Target, a RelE/StbE family addiction module toxin from the Patescibacteria group (possibly one domain of it): MIEVKFTRSFKKRSLKLSRRNQQLQKNLAKQLTLFEQDPFHPSLKTHYLEGKRTHQLSIWIQNNLRALCVKRDDYYIFFDLINHDQYYH

Starting binder, a nanobody of 117 residues: QVQLQESGGGLVQAGGSLRLSCAASGSTSSIILMGWYRQAPGKQRELVAVIMKDMIFYADSVKGRFTISRDNAKNTVYLQMDSLRPEDTAVYYCNALVLRGRPVDYWGQGTQVTVSS

Modelled complex:
């Protein structure tokens, strides 16, 4: 099990996007659980971002939605939940 | 598999409080989400509250009045229901989402909550 933490911003974004969206709630639960087991599980489509975001990891949640995290020594911290086309803002 | 045991339902006056409990047993390490749903007579089952990791979601109709919490050591979730109204009258079901290749829902047998005016 990999230790995973969430910023206040990530939690706030998750609540906002998941409001009245049970399918998104389930997809978040599934994908975050898979990440804790294996950050590079094929279903996550995990990859490092480019350009200004070179140390950030993206994992696929559903449709165009991605969760972003960074690796620390002993854990990953998720800091954003955004659409794929918003990486460069 | 996973078995869910609800408790804490009953009859209460409007404005009163109840606390529901749901203990999970069996293969609980595969549970990825737990929550509460309710079904009033003649209506469809509706979401009340869900807890996933340290994130919590509430239905609009109960926000501010109901509080979900979890004791991970006991694999138990609680629903504290305050400021109860007659429209909260329903059978309350505990739900667990279990990840086994794909997500699978498990349900408790339900506990009746009746709020009298």

The site was mostly helical, running from the target's Lys11 to Glu36, with Phe6 on a strand and Arg19 and Arg20 in a loop. The binder's CDR2 lay against Phe6, Lys11 and Leu15, while CDR1 and CDR3 covered the stretch from Gln25 to Thr33. Numbering is sequential along each chain, with no antibody scheme.

All structures and binding outcomes here were computed, and none came from an assay. Each design mutated the best binder so far, called the reference.

## Design 1: Pro103 to Ser

Pro103, in CDR3, packed on the target's Lys30. Carrying Pro103 to Ser, the binder was predicted to attach more firmly, and this design became the reference.

Ser103 made no steady contact, so its own interactions did not explain the gain. Removing the rigid proline may have let the loop settle, since the binder's Leu99 now reached the target's Thr33 and Leu34 as well as Lys30.

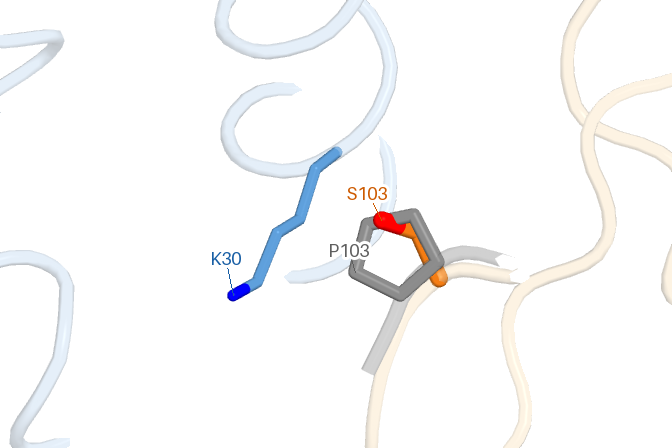
Pro103 to Ser beside the target's Lys30, with the old side chain gray, the new one orange and target residues blue. Throughout, dashed lines are the polar contacts of just the one model drawn; a bond that most other predictions lack is treated as absent in the text.

## Design 2: Ile56 to Val, Phe57 to Trp, Leu97 to Pro

In CDR2, Ile56 grazed the target's Leu15 and Phe57 packed on Leu15 and Gln25; in CDR3, Leu97 packed on Lys26. With these mutations, predicted binding got much worse.

Val56 and Pro97 kept their partners. Trp57 kept Leu15 and hydrogen-bonded to Ser18 and the Ser14 backbone, but left Gln25. The binder also lost packing on the target's Leu28, Lys30 and Leu32. The larger ring or the proline may have shifted the fit at a cost the new bonds could not repay.

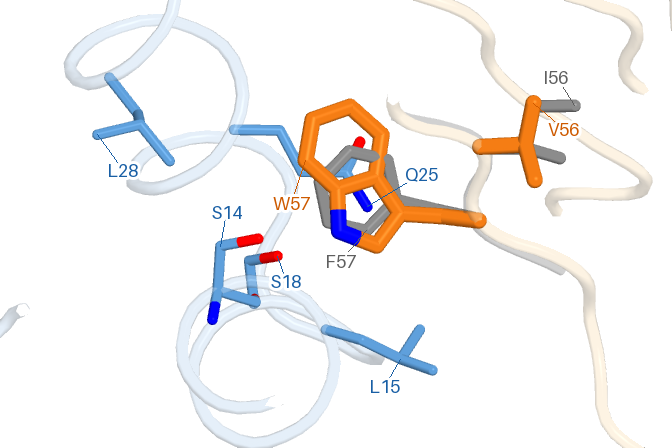
Phe57 to Trp and Ile56 to Val near the target's Ser14, Leu15, Ser18 and Gln25.

## Design 3: Ile32 to Ala, Leu33 to Asp, Leu99 to Pro

In CDR1, Ile32 packed on the target's Ala29, Lys30 and Thr33, and Leu33 on Ala29. Leu99 covered the target's Lys30, Thr33 and Leu34. This design's predicted affinity sank far below the reference.

No reliable pose emerged. Shrinking two hydrophobic side chains and charging a third probably stripped the cover from this helix.

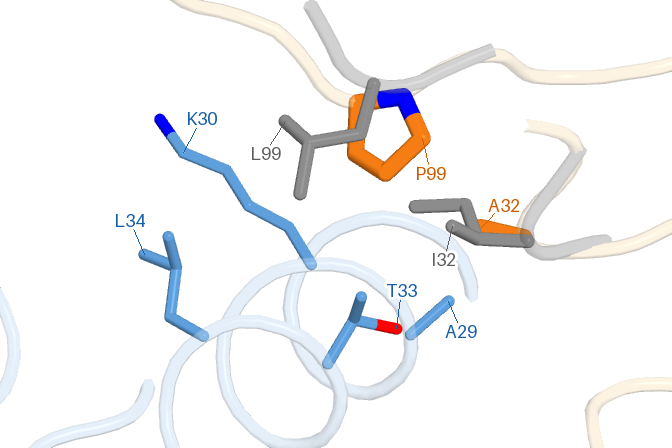
Leu99 to Pro and Ile32 to Ala, laid onto the reference pose by the target's Ala29, Lys30, Thr33 and Leu34.

## Design 4: Ile32 to Met, Ile56 to Asn, Leu99 to Ser

Ile32 and Leu99 shared the target's Lys30 and Thr33, while Ile56 only brushed Leu15. The computed effect of these mutations was a reduction in binding.

Met32 retained the isoleucine's partners, but neither Asn56 nor Ser99 held a steady contact. Losing the leucine's packing was the likeliest cost, though it was not tested alone.

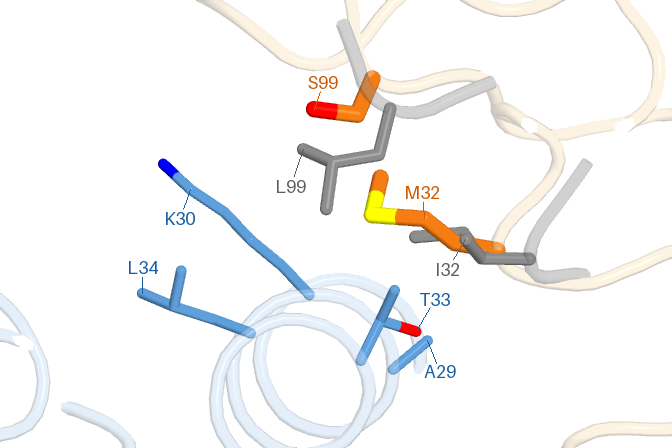
Ile32 to Met and Leu99 to Ser against the target's Ala29, Lys30, Thr33 and Leu34.

## Design 5: Lys53 to Arg, Asp54 to Glu, Gly101 to Arg

In CDR2, Lys53 packed on the target's Phe6 and Leu32, hydrogen-bonded to Thr33 and formed a salt bridge with Glu36. Asp54 packed on Phe6 and paired with Lys11, while Gly101, in CDR3, had no steady partner. So mutated, the binder was expected to attach about as firmly as before, and the reference stayed.

Arg53 reproduced the lysine's contacts, Glu54 kept the salt bridge but left Phe6, and Arg101 found no partner. Preserving both charge pairs probably accounted for the tolerance.

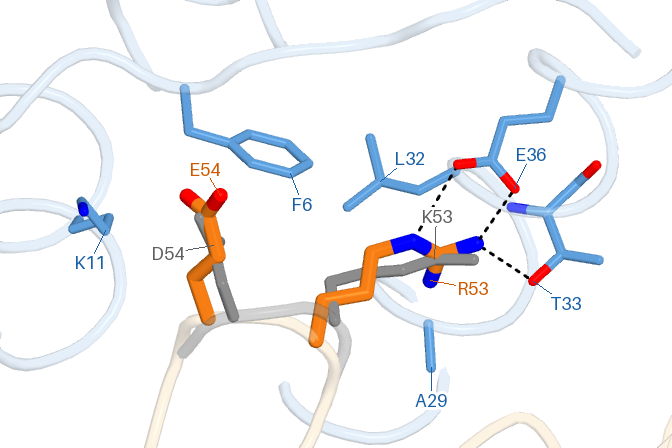
Lys53 to Arg and Asp54 to Glu near the target's Phe6, Lys11, Thr33 and Glu36.

## Design 6: Met55 to Tyr

Met55, in CDR2, packed on the target's Phe6, Phe10 and Lys11. With tyrosine there, modelled binding got much worse.

The complex could not be placed with confidence. A broad, rigid ring probably could not follow the flexible methionine into this hydrophobic recess.

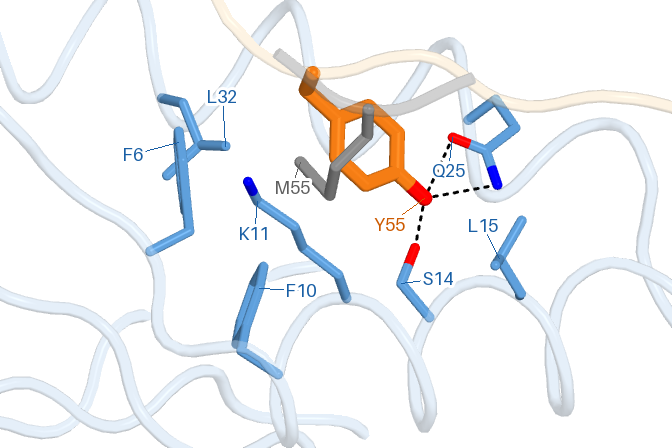
Met55 to Tyr among the target's Phe6, Phe10 and Lys11.

## Design 7: Met55 to His

This mutation put a smaller ring where Met55 met the target's two phenylalanines and Lys11. Predicted affinity fell far below the reference.

Again there was no dependable pose. Histidine is both rigid and polar, which likely suited those nonpolar surroundings poorly.

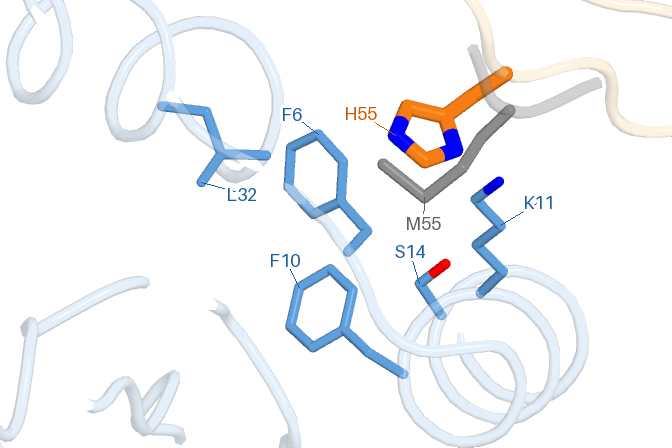
Met55 to His beside the target's Phe6, Phe10 and Lys11.

## Design 8: Leu97 to Trp

Leu97 rested on the target's Lys26. The predicted effect of Leu97 to Trp was a large reduction in binding.

Trp97 still packed on Lys26, now joined by the binder's Leu33. However, the binder's Ile32 lost the target's Lys30, and Leu99 lost Thr33. The bulky ring seemed to dislodge neighbouring contacts without gaining a partner of its own.

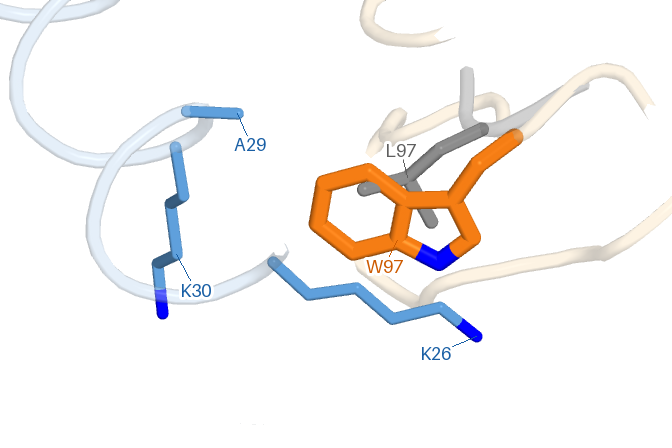
Leu97 to Trp by the target's Lys26, Ala29 and Lys30.

## Design 9: Leu33 to Trp, Lys53 to Gln, Ile56 to Lys

Leu33 touched the target's Ala29, Lys53 paired with Glu36 among its other contacts, and Ile56 skimmed Leu15. Carrying these mutations, the binder was predicted to attach far less firmly.

No convincing pose was found. Glutamine cannot form the salt bridge, tryptophan may have crowded the helix, and lysine added positive charge facing an already basic site. Any of these could have contributed.

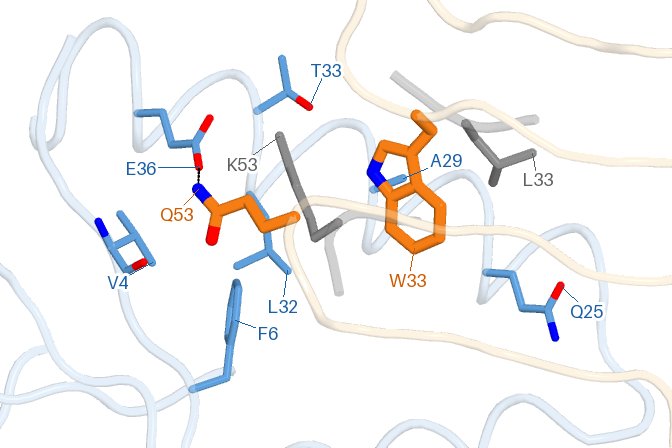
Lys53 to Gln and Leu33 to Trp near the target's Phe6, Ala29, Thr33 and Glu36.

## Design 10: Asp54 to Gly, Phe57 to Leu, Leu99 to Arg

Asp54 paired with the target's Lys11, Phe57 lay on Leu15 and Gln25, and Leu99 covered Lys30, Thr33 and Leu34. Computed binding got much worse.

The pose became uncertain. The design gave up a salt bridge and an aromatic ring and put a positive charge near the target's Lys30, so it may have suffered in several places.

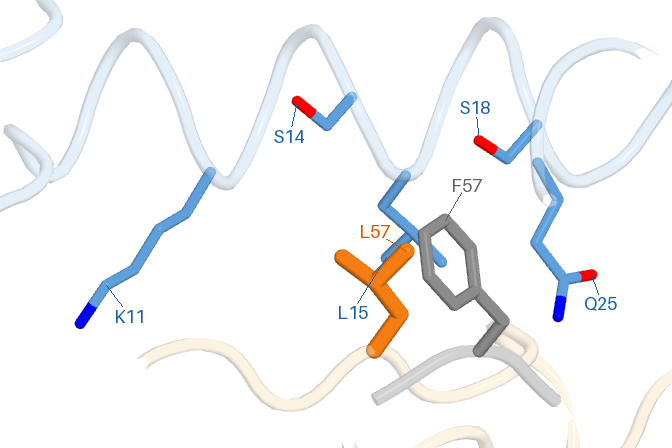
Phe57 to Leu near the target's Ser14, Leu15, Ser18 and Gln25.

## Design 11: Val50 to Glu, Asp54 to Asn, Ile56 to Thr

These CDR2 mutations replaced Val50, which just reached the target's Gln25, Asp54, which paired with Lys11, and Ile56, which grazed Leu15. Expected affinity dropped far below the reference.

The model gave no trustworthy pose. Burying a charge at position 50 or neutralising position 54 could have been responsible.

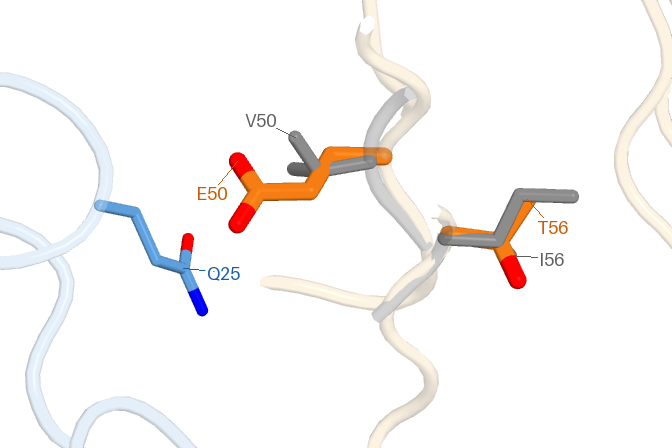
Val50 to Glu and Ile56 to Thr, laid onto the reference pose near the target's Gln25.

## Design 12: Met55 to Leu

Here a branched hydrophobic residue took the place of Met55 against the target's Phe6, Phe10 and Lys11. The modelled effect was a reduction in binding.

Leu55 kept those partners, but the binder's Asp54 lost its salt bridge to Lys11, and Lys53 lost the target's Leu32 and Thr33 while gaining packing on Glu36. Leucine did less harm than either ring, yet its branching probably nudged the loop, suggesting that shape mattered as well as hydrophobicity.

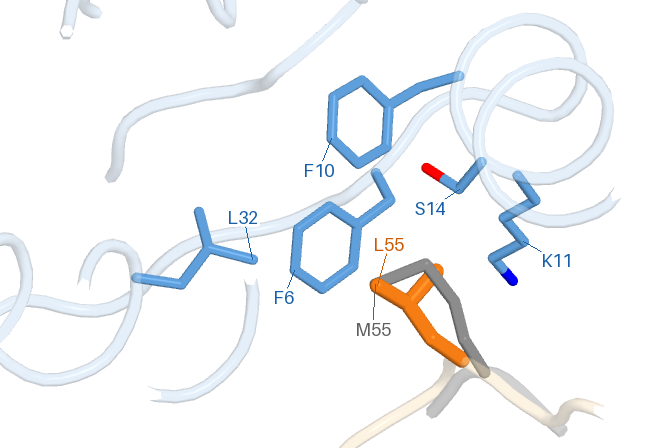
Met55 to Leu against the target's Phe6, Phe10 and Lys11.

## Design 13: Leu33 to Arg, Lys53 to Arg, Asp54 to Glu

Leu33 packed on the target's Ala29, while Lys53 and Asp54 paired with Glu36 and Lys11. With these mutations, the binder was predicted to attach less firmly.

Both salt bridges survived. Arg33 hydrogen-bonded to the target's Gln25 but packed against the like-charged Lys26. Since the other two mutations had been tolerated in design 5, that repulsion was the probable cause.

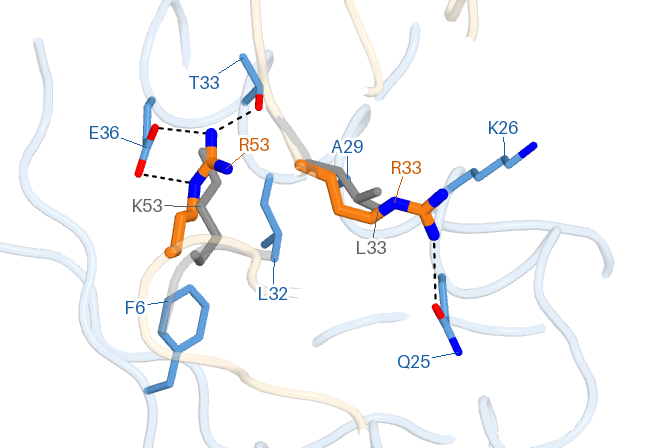
Lys53 to Arg and Leu33 to Arg near the target's Gln25, Lys26, Thr33 and Glu36.

## Design 14: Ile32 to Leu

Ile32 sat on the target's Ala29, Lys30 and Thr33. With its isomer in that place, predicted binding got worse.

The new leucine kept the same partners, but the binder's Leu99 lost Lys30 and Thr33. Moving the side chain's branch point apparently disturbed how CDR1 and CDR3 shared this surface.

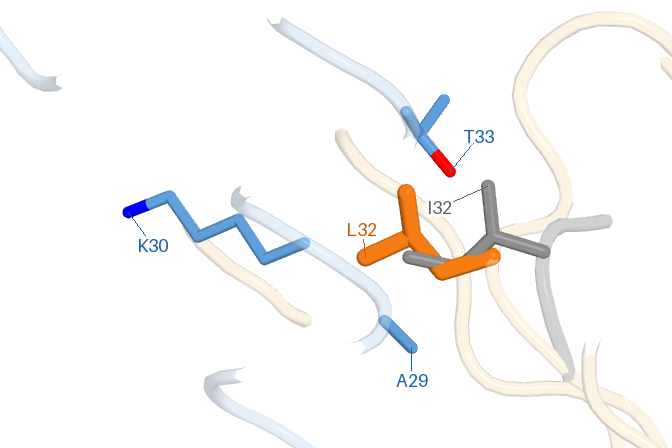
Ile32 to Leu on the target's Ala29, Lys30 and Thr33.

## Design 15: Ile32 to Asn

This mutation set an amide where Ile32 packed on the target's Ala29, Lys30 and Thr33. Computed affinity sank far below the reference.

No credible pose remained. A polar group probably could not replace that hydrophobic packing, consistent with the milder loss from leucine.

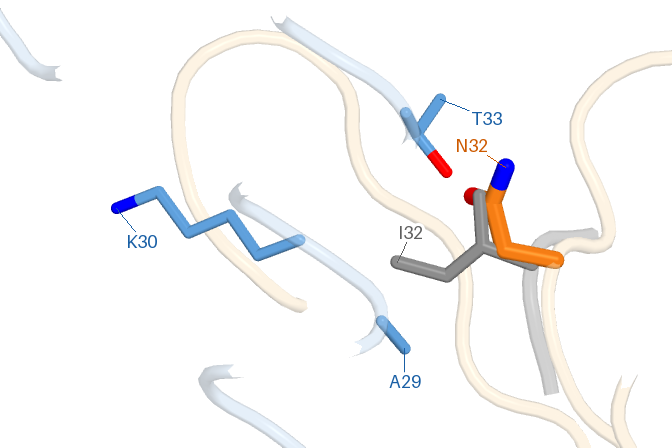
Ile32 to Asn, laid onto the reference pose by the target's Ala29, Lys30 and Thr33.

## Design 16: Leu33 to Phe, Asp54 to Ser, Phe57 to Ser

Leu33 met the target's Ala29, Asp54 met Phe6 and Lys11, and Phe57 met Leu15 and Gln25. The predicted effect was a large reduction in binding.

The binder could not be positioned reliably. As in design 10, the acid at 54 and the ring at 57 went together, which may explain the loss, although added bulk at 33 could also have hurt.

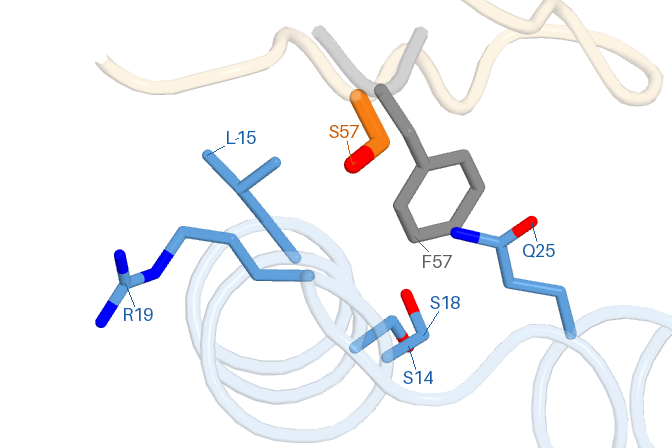
Phe57 to Ser near the target's Leu15, Ser18 and Gln25.

## Design 17: Val50 to Asn, Met52 to Ser, Phe57 to Tyr

In CDR2, Val50 lightly touched the target's Gln25, Met52 packed on Leu28 and Ala29, and Phe57 on Leu15 and Gln25. Carrying these mutations, the binder was predicted to attach more firmly, and this design became the reference.

Asn50 hydrogen-bonded to Gln25, Tyr57 added Ser18 to the phenylalanine's partners, and Ser52 made no steady contact. Nearby, the binder's Met55 gained the target's Ser14 and Leu33 moved from Ala29 to Lys26, while Lys53 left the target's Phe6 and Leu32 and Asp54 came close to the like-charged Glu36. A better polar match around Gln25 and Ser18 may have outweighed the losses, but no mutation was isolated.

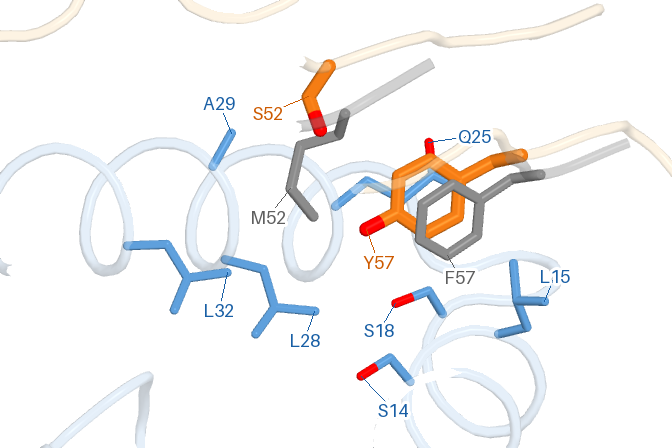
Phe57 to Tyr and Met52 to Ser near the target's Leu15, Ser18, Gln25, Leu28 and Ala29.

## The best design and what the target favored

Design 17 was the best overall, carrying Pro103 to Ser, Val50 to Asn, Met52 to Ser and Phe57 to Tyr. It was predicted to bind far better than the starting nanobody, with moderate confidence in the interface.

Its sequence: QVQLQESGGGLVQAGGSLRLSCAASGSTSSIILMGWYRQAPGKQRELVANISKDMIYYADSVKGRFTISRDNAKNTVYLQMDSLRPEDTAVYYCNALVLRGRSVDYWGQGTQVTVSS

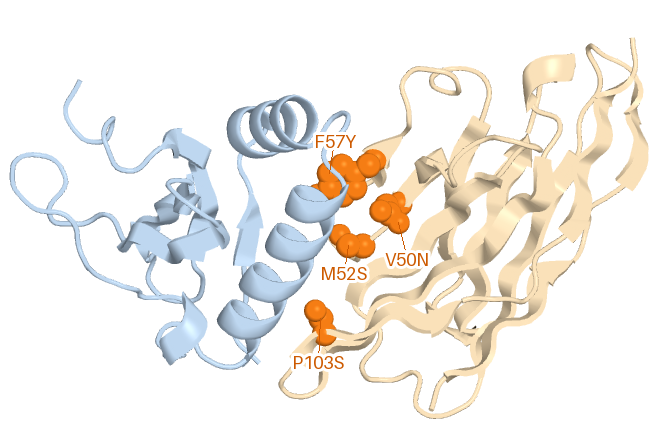
The final complex, with the target pale blue, the binder pale orange and side chains that differ from the start as orange spheres.

The predictions favored closely fitted hydrophobic side chains at the binder's core positions: isoleucine at 32 on the target's Ala29, Lys30 and Thr33, leucine at 97 on Lys26, and flexible methionine at 55, which ended against Lys11, Ser14 and Leu15. Leucines at 33 and 99 also looked worth keeping, though they were only changed in combinations. The best design paired tyrosine at 57 with a neutral amide at 50 facing Gln25, and had serine at 52. Serine was preferred to proline at 103.

Charge appeared best kept complementary: a basic residue at 53 for the target's Glu36, and probably an acid at 54, although its salt bridge to Lys11 was absent from the final model. The binder's Asp60 paired with Arg19 and Arg20, Asp105 paired with Lys26, and Tyr37 hydrogen-bonded to Gln22, but none of these was varied.

The predictions argued against rings or branching at 55, a polar residue at 32, extra bulk at 97 and, less directly, positive charge beside the target's Lys26. Even conservative mutations that kept their own contacts were disfavored when their neighbours lost packing.